# Designing a minibinder against ribonuclease 3

The target is the RNase III domain of ribonuclease 3 from Clostridium kluyveri: FEEVEKTLNISFNDKELIDTALTHSSYANGKKGVKFNERMEFLGDSVLQLCISEYLFLIYKSKSEGELTKKRSLIVCENSLYEVAKKWNIGKYIKMSKGEEITGGRERTSILANCVEAIIAAIYIDSG

The starting binder is a 63-residue miniprotein: MEEELRRAFLNLLRRMRASEPGSPIGRRMRNPKIRERAFRAFKRELRRTGNPLLALVEAINVR

In silico complex, binder last:
Amino acid sequence: FEEVEKTLNISFNDKELIDTALTHSSYANGKKGVKFNERMEFLGDSVLQLCISEYLFLIYKSKSEGELTKKRSLIVCENSLYEVAKKWNIGKYIKMSKGEEITGGRERTSILANCVEAIIAAIYIDSG
Amino acid sequence: MEEELRRAFLNLLRRMRASEPGSPIGRRMRNPKIRERAFRAFKRELRRTGNPLLALVEAINVR
Repeated sequence: FEEVEKTLNISFNDKELIDTALTHSSYANGKKGVKFNERMEFLGDSVLQLCISEYLFLIYKSKSEGELTKKRSLIVCENSLYEVAKKWNIGKYIKMSKGEEITGGRERTSILANCVEAIIAAIYIDSG
Repeated sequence: MEEELRRAFLNLLRRMRASEPGSPIGRRMRNPKIRERAFRAFKRELRRTGNPLLALVEAINVR
């Protein structure tokens, strides 16, 4: 985890959070007690939606709800999250099954984007 | 307009709990020099991409 934290430039208090955020369900399947990132992804999406909604509301005072919703959908989207994952260089740290890796899972846009959301949730949970 | 953007940036940090004293990011962001560099990185990336999520990530990663 120290190597991952250096790459992210983020120091987690609870290392289990970042470990879980980087664990794909394929790795945890059939392994007792191994957590995976899907619940953290769920939370992280909500955190991002709130953060970006507030940002747009404060910055674009004259835009309609429809315009703000459209802007938010272009910002909080799989492509943006994939760009974050590439900037964070996290693909090599994701735990996944050998089968998932062989089929290109480490470069899969959806898997990478989901891990970003899970990491956002890890930051959110890991407050002091 | 810069003050408004700075306020929005600080709100982003607060909402994701990135400004909390014990948070993974907040310990670094308590340093005003780091926070100012983060804001400059935020502005630069926001200008380049128009995407505040990408801009926020650049700010978080600043050294």

The site is mostly helical. Binder helix 1 lies along target C51, E54, Y55 and I59, while the following loop and helix 2 meet target N9 to N13 and I123 to S127. Binder helix 4 reaches target V84, K87 and W88. All structures and binding outcomes here come from computation, and none has been measured.

Each mutant is made from, and compared with, the parent: the best design so far.

## 1. N11Q and L53S

How does this mutant stack up against the parent in predicted binding? Roughly level, so the parent stays.

In helix 1, Q11 adds a hydrogen bond to target E54 and rests against L58. Serine at 53 puts a small polar group beside hydrophobic target L48, I52 and I75, which the leucine only grazed. The two effects may cancel, or both may be small.

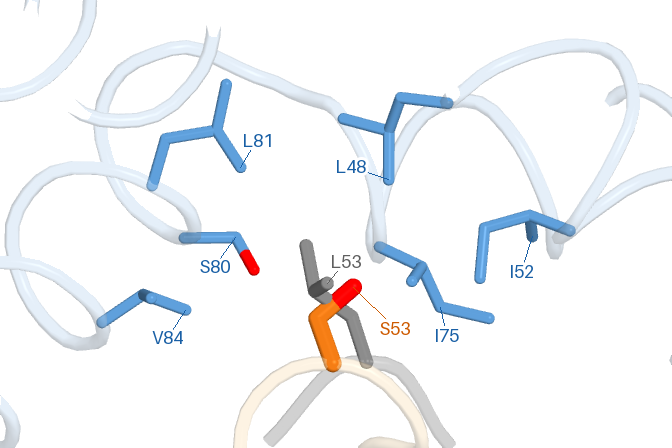
Binder L53S near target L48, I52, I75 and V84, with the old side chain gray, the new one orange and the target blue. Here and below, any dashes link polar atoms that lie close in one sampled model; the discussion ignores those that don't recur across predictions.

## 2. R17E

Is R17E predicted to help binding, hinder it, or neither? It hinders, and is dropped.

The loop arginine lies against target Y124 and S127 and hydrogen-bonds to the Y124 backbone. Glutamate merely brushes S127. The lost contacts need not be the cause: a negative charge may be unwelcome near the stretch carrying target D126.

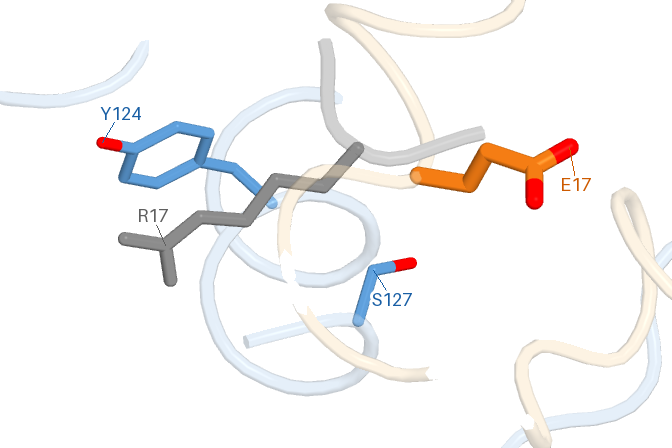
Binder R17E with target Y124 and S127.

## 3. G22S and L54T

Does this pair make a better binder in the model? No, it is much the same, and the parent stands.

Loop position 22 keeps its backbone hydrogen bond to target N13, and serine adds one to the S127 backbone. In helix 4, neither leucine nor threonine at 54 really engages target S80, E83 or V84.

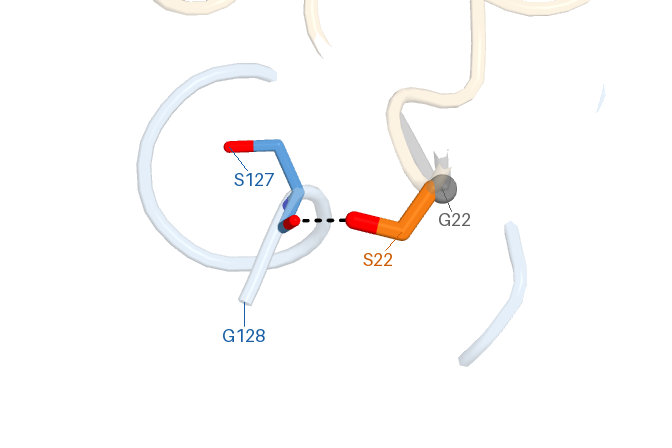
Binder G22S with target S127 and G128.

## 4. R17Y and V57K

Where does this mutant's predicted binding fall? Behind the parent's, so neither replacement is kept.

Y17 gives up target Y124 and S127 for I10. In helix 4, K57 keeps target W88 but trades hydrophobic V84 for K87, bringing two positive side chains together. Either change could be responsible.

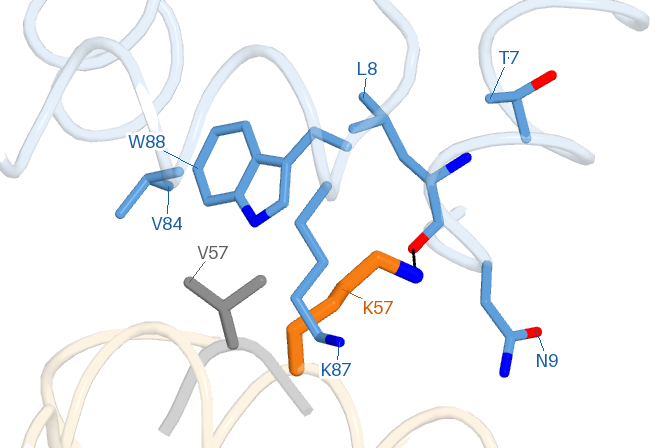
Binder V57K with target V84, K87 and W88.

## 5. S23L and V57T

What is the computed verdict on this pair: help or hindrance? Neither, really, and the parent remains.

L23 in the loop only skims target I123 and S127. T57 meets target K87 instead of V84 and W88. Binder M16 gains contacts with target C51 and I120, which may offset that hydrophobic loss.

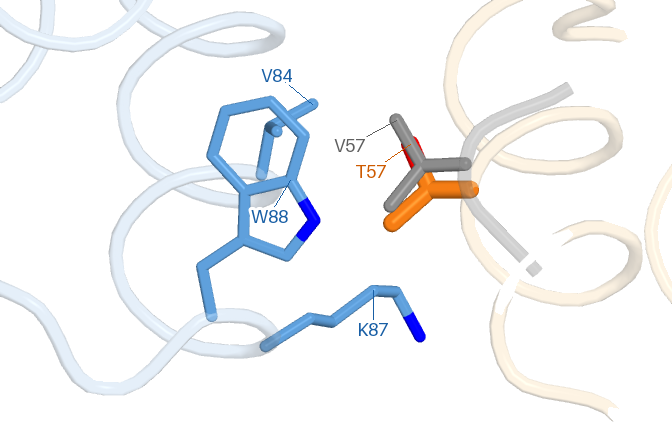
Binder V57T with target V84, K87 and W88.

## 6. N11L and L54Q

Do these replacements improve predicted binding? No, it is essentially unchanged, so both are left behind.

L11 now leans on target E54. Q54 forms hydrogen bonds with target S80 and touches K87. Exposed hydrogen bonds compete with water, which may be why these bring no evident benefit.

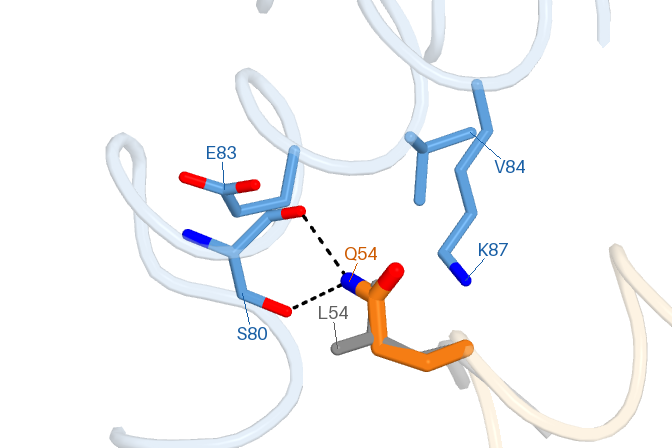
Binder L54Q with target S80, E83, V84 and K87.

## 7. L12M and R17G

How does this mutant compare in modelled binding? It comes out ahead and becomes the parent.

M12 in helix 1 keeps leucine's partners, target C51 and Y55, with a more flexible chain. G17 surrenders the arginine's contacts with target Y124 and S127, so this design can do without them. Methionine may fit better, or glycine may relax the loop, but neither is tested alone.

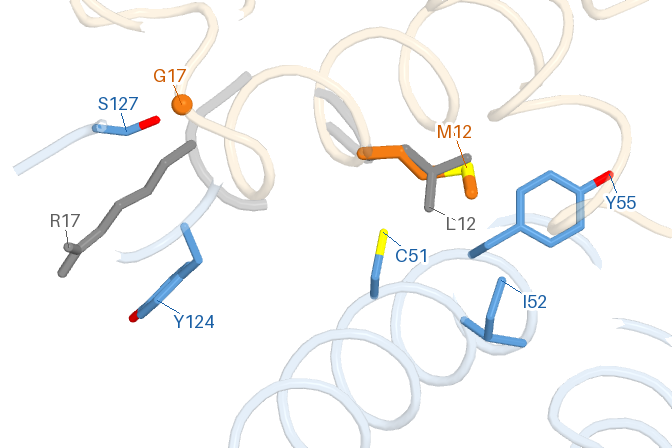
Binder L12M and R17G with target C51, I52, Y55, Y124 and S127.

## 8. M16L and G22S

Are these expected to help or hinder binding? They help, and both pass into the new parent.

At the end of helix 1, L16 keeps a backbone hydrogen bond to target S127 but loses methionine's contacts with I120 and I123. S22 retains the backbone bond to target N13. These contacts do not explain the gain.

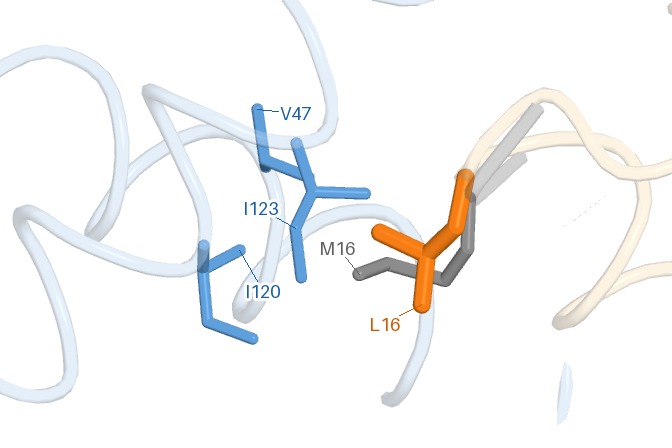
Binder M16L with target V47, I120 and I123.

## 9. R7V and N61F

Does this pair yield a better predicted binder? No, a worse one, and it is discarded.

V7 reaches target L58, where arginine had no lasting contact. Near the end of helix 4, F61 replaces hydrogen bonds to target W88 and the L8 backbone with packing against L8, I10 and W88. The ring may be too bulky, but helix 1 also loses contacts, including binder N11's bond to target E54, so the cause is uncertain.

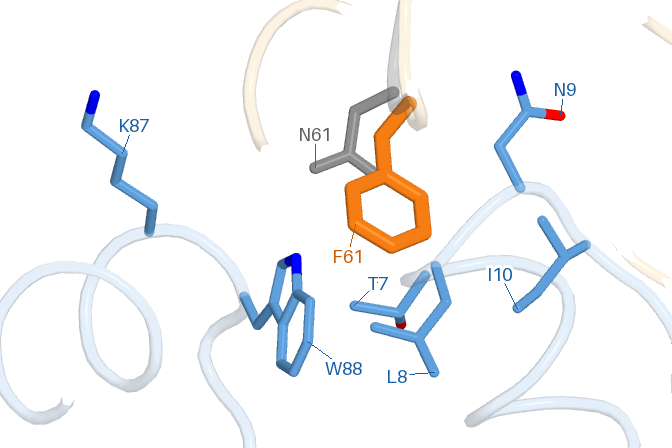
Binder N61F with target L8, I10, K87 and W88.

## 10. S23G

How does S23G measure up in predicted binding? About even with the parent, which stays.

Removing this loop side chain loosens the contact with target S127. The serine apparently contributes little.

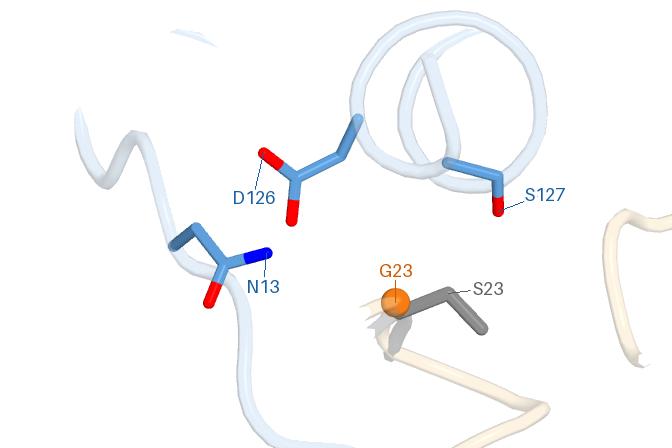
Binder S23G with target N13, D126 and S127.

## 11. S22G

Is restoring glycine a predicted help or hindrance? Neither, so S22 remains.

The hydrogen bond to target N13 survives, since it uses the binder's backbone. With serine dispensable, M16L is the likely source of mutant 8's gain.

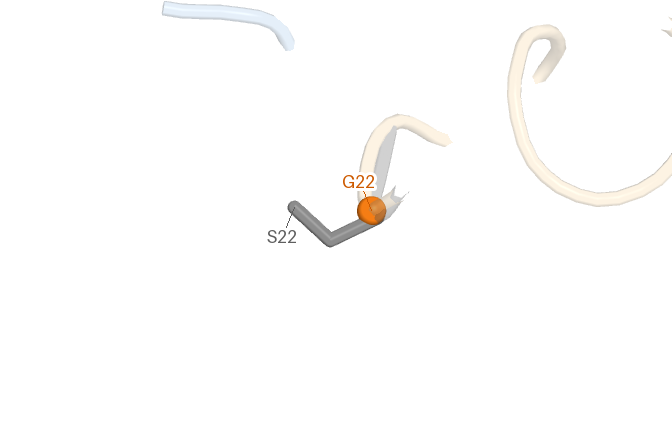
Binder S22G, with no target residue close enough to draw.

## 12. E4L

Does E4L strengthen modelled binding? No, it makes no real difference and is not retained.

Early in helix 1, a salt bridge to target K61 gives way to hydrophobic contact with L58 and I59. This edge of the site seems to accept either chemistry.

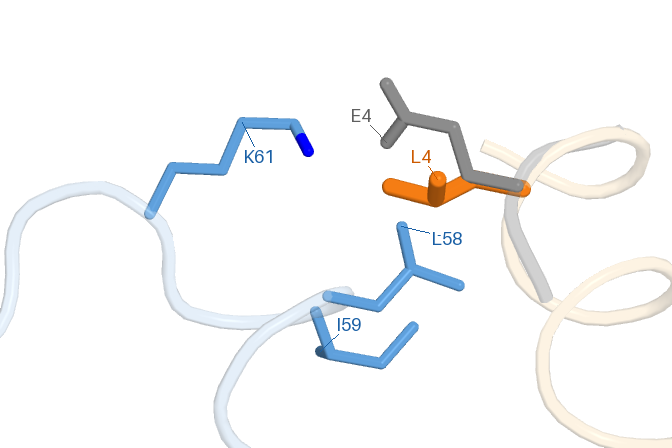
Binder E4L with target L58, I59 and K61.

## 13. M12Y and S22A

How does this mutant fare in predicted binding? It falls far behind the parent and is dropped.

Y12 keeps target C51 but loses Y55, while binder A8 loses target L58 and I59. A22 preserves the backbone bond to target N13. Since position 22 tolerates both glycine and serine, the likelier cause is a rigid ring displacing helix 1.

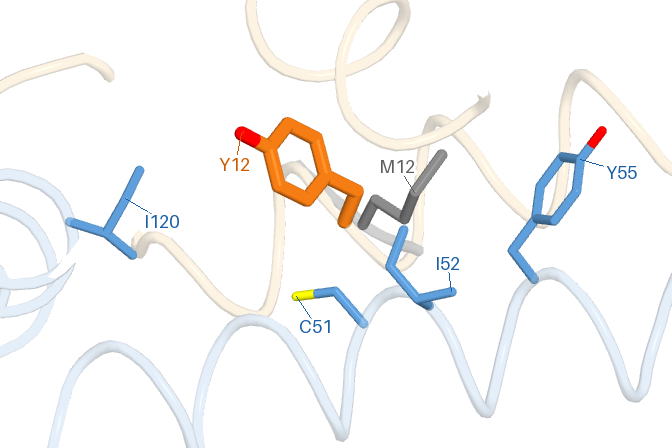
Binder M12Y with target C51, I52, Y55 and I120.

## 14. N61T

What is the model's verdict on N61T for binding? A help, and this mutant becomes the parent.

Threonine exchanges asparagine's hydrogen bonds for packing against target L8 and W88. Binder I25 also regains target I10, and binder R28 bonds to the target N9 backbone. Phenylalanine touches L8 and W88 too, so threonine's advantage may lie in its compact shape.

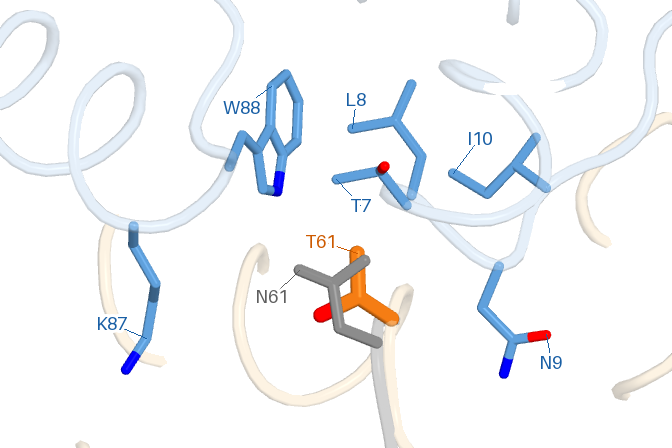
Binder N61T with target L8, I10, K87 and W88.

## 15. S22E and E45D

Do these make the binder better in the model? No, it is no different, and the parent holds.

E22 keeps the backbone bond to target N13. D45 in helix 3 forms a salt bridge with target K87, which glutamate hardly reached. That lysine already pairs with binder E58, so a second partner may add little.

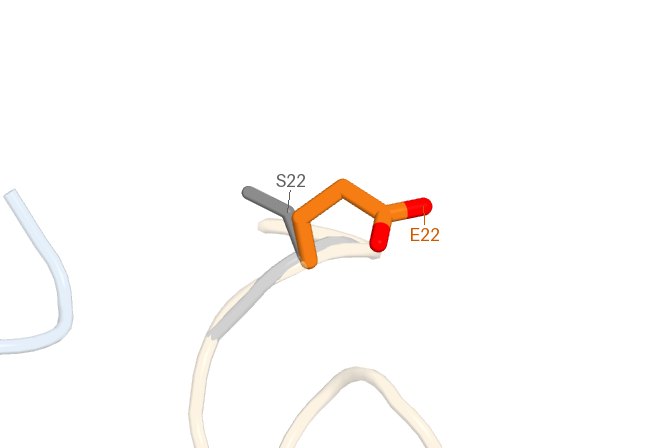
Binder S22E, with no target residue near enough to show.

## 16. A8R and E20L

How does predicted binding compare with the parent's? It is far behind, and both replacements are rejected.

A8 nestles against target Y55, L58 and I59. Arginine keeps only L58 and brings its charge near target K61, while binder L5 and M12 lose target Y55 and C51, respectively. Loop position 20 makes little contact either way, so crowding and repulsion at 8 are the likelier causes.

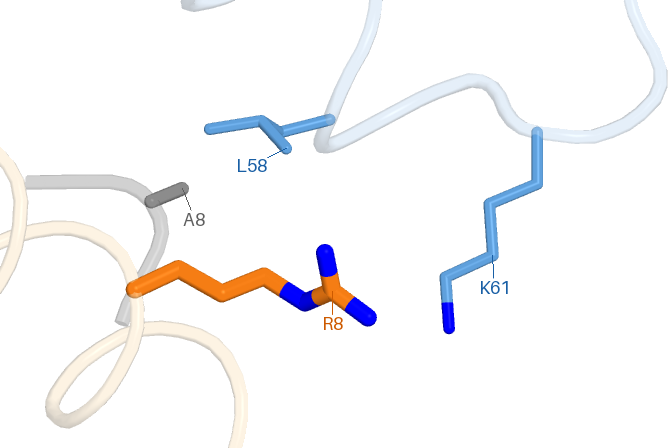
Binder A8R with target L58 and K61, the old binder overlaid on the new pose.

## 17. R28E and L54I

Does the model count this pair as a help or a hindrance? A hindrance, so the parent stays.

E28 in helix 2 cannot donate arginine's hydrogen bond to the target N9 backbone. I54 gains target E83 and K87, but binder I25 and I60 lose target I123 and I10, respectively. Position 54 varied harmlessly in earlier pairs, which suggests, without proving, that R28E is the cause.

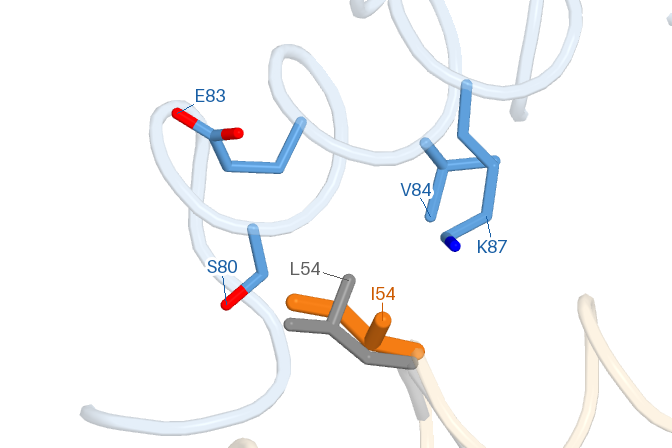
Binder L54I with target S80, E83, V84 and K87.

## 18. P24N and R63T

Is this mutant a better predicted binder? No, a much worse one, and it is set aside.

P24 sits against target F12, I123 and D126. Asparagine meets I10 and S11 instead, and neighbouring binder I25 loses target I10 and I123. At the C-terminus, T63 loses arginine's hydrogen bonds to target N9 and the K6 backbone. Losing proline's rigidity, the terminal bonds or both could account for the drop.

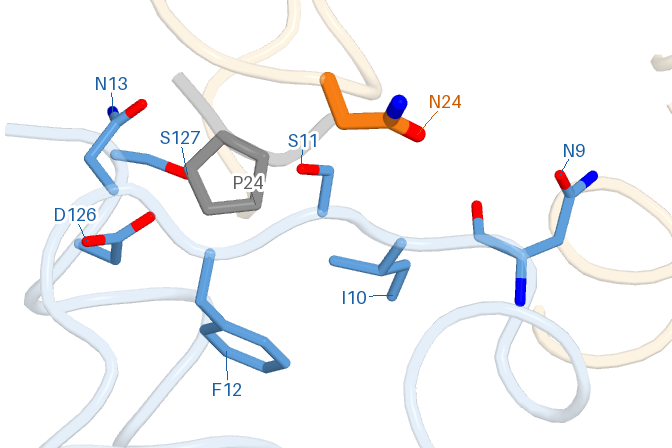
Binder P24N with target I10, S11, F12 and D126.

## 19. N11T and L46I

Where does this mutant stand in computed binding? Roughly level with the parent, which is retained.

T11 touches target E54 without asparagine's hydrogen bond, and I46 in helix 3 moves into contact with target Y55. Position 11 again appears tolerant.

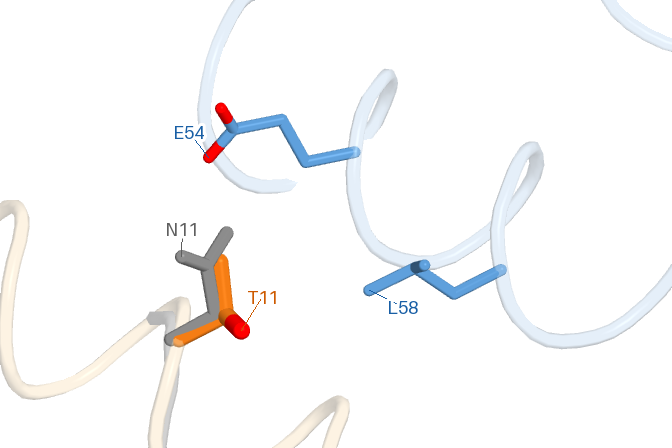
Binder N11T with target E54 and L58.

## What this target wants

The best design carries L12M, M16L, R17G, G22S and N61T. It has a confidently modelled interface and is predicted to bind far better than the start.

Its sequence is: MEEELRRAFLNMLRRLGASEPSSPIGRRMRNPKIRERAFRAFKRELRRTGNPLLALVEAITVR

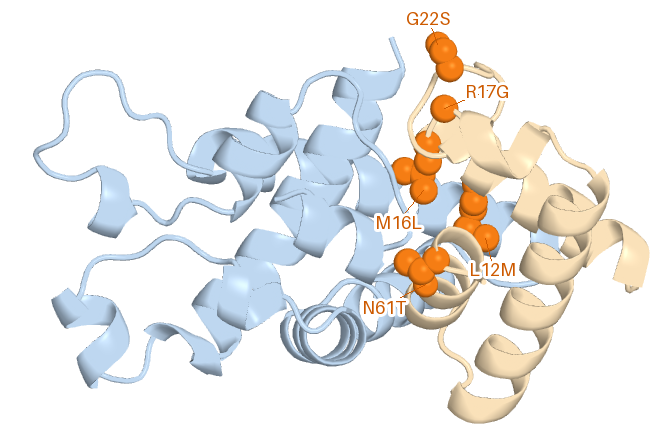
The final complex, with the target pale blue, the binder pale orange and side chains that differ from the start as orange spheres.

Along target C51, Y55, L58 and I59, the predictions favor a small residue at binder position 8 and a flexible hydrophobic one at 12. Near target S127 they favor leucine at 16 and, at least alongside M12, glycine at 17. Against target L8 and W88, they favor compact threonine at 61.

They also support keeping binder P24 and I25 against target F12, I10 and I123, and R28 and R63 bonded to target N9, although the evidence comes from paired replacements. Binder salt bridges from R15 to target E54 and from E58 to target K87 are present but untested. Binder positions 4, 11, 22 and 23 appear flexible in their requirements, as does 54, and extra surface hydrogen bonds or salt bridges bring no clear predicted gain.

The predictions argue against glutamate at binder position 17. Less directly, they discourage aromatic rings at 12, 17 and 61, and positive side chains at 8 and 57, which face target lysines.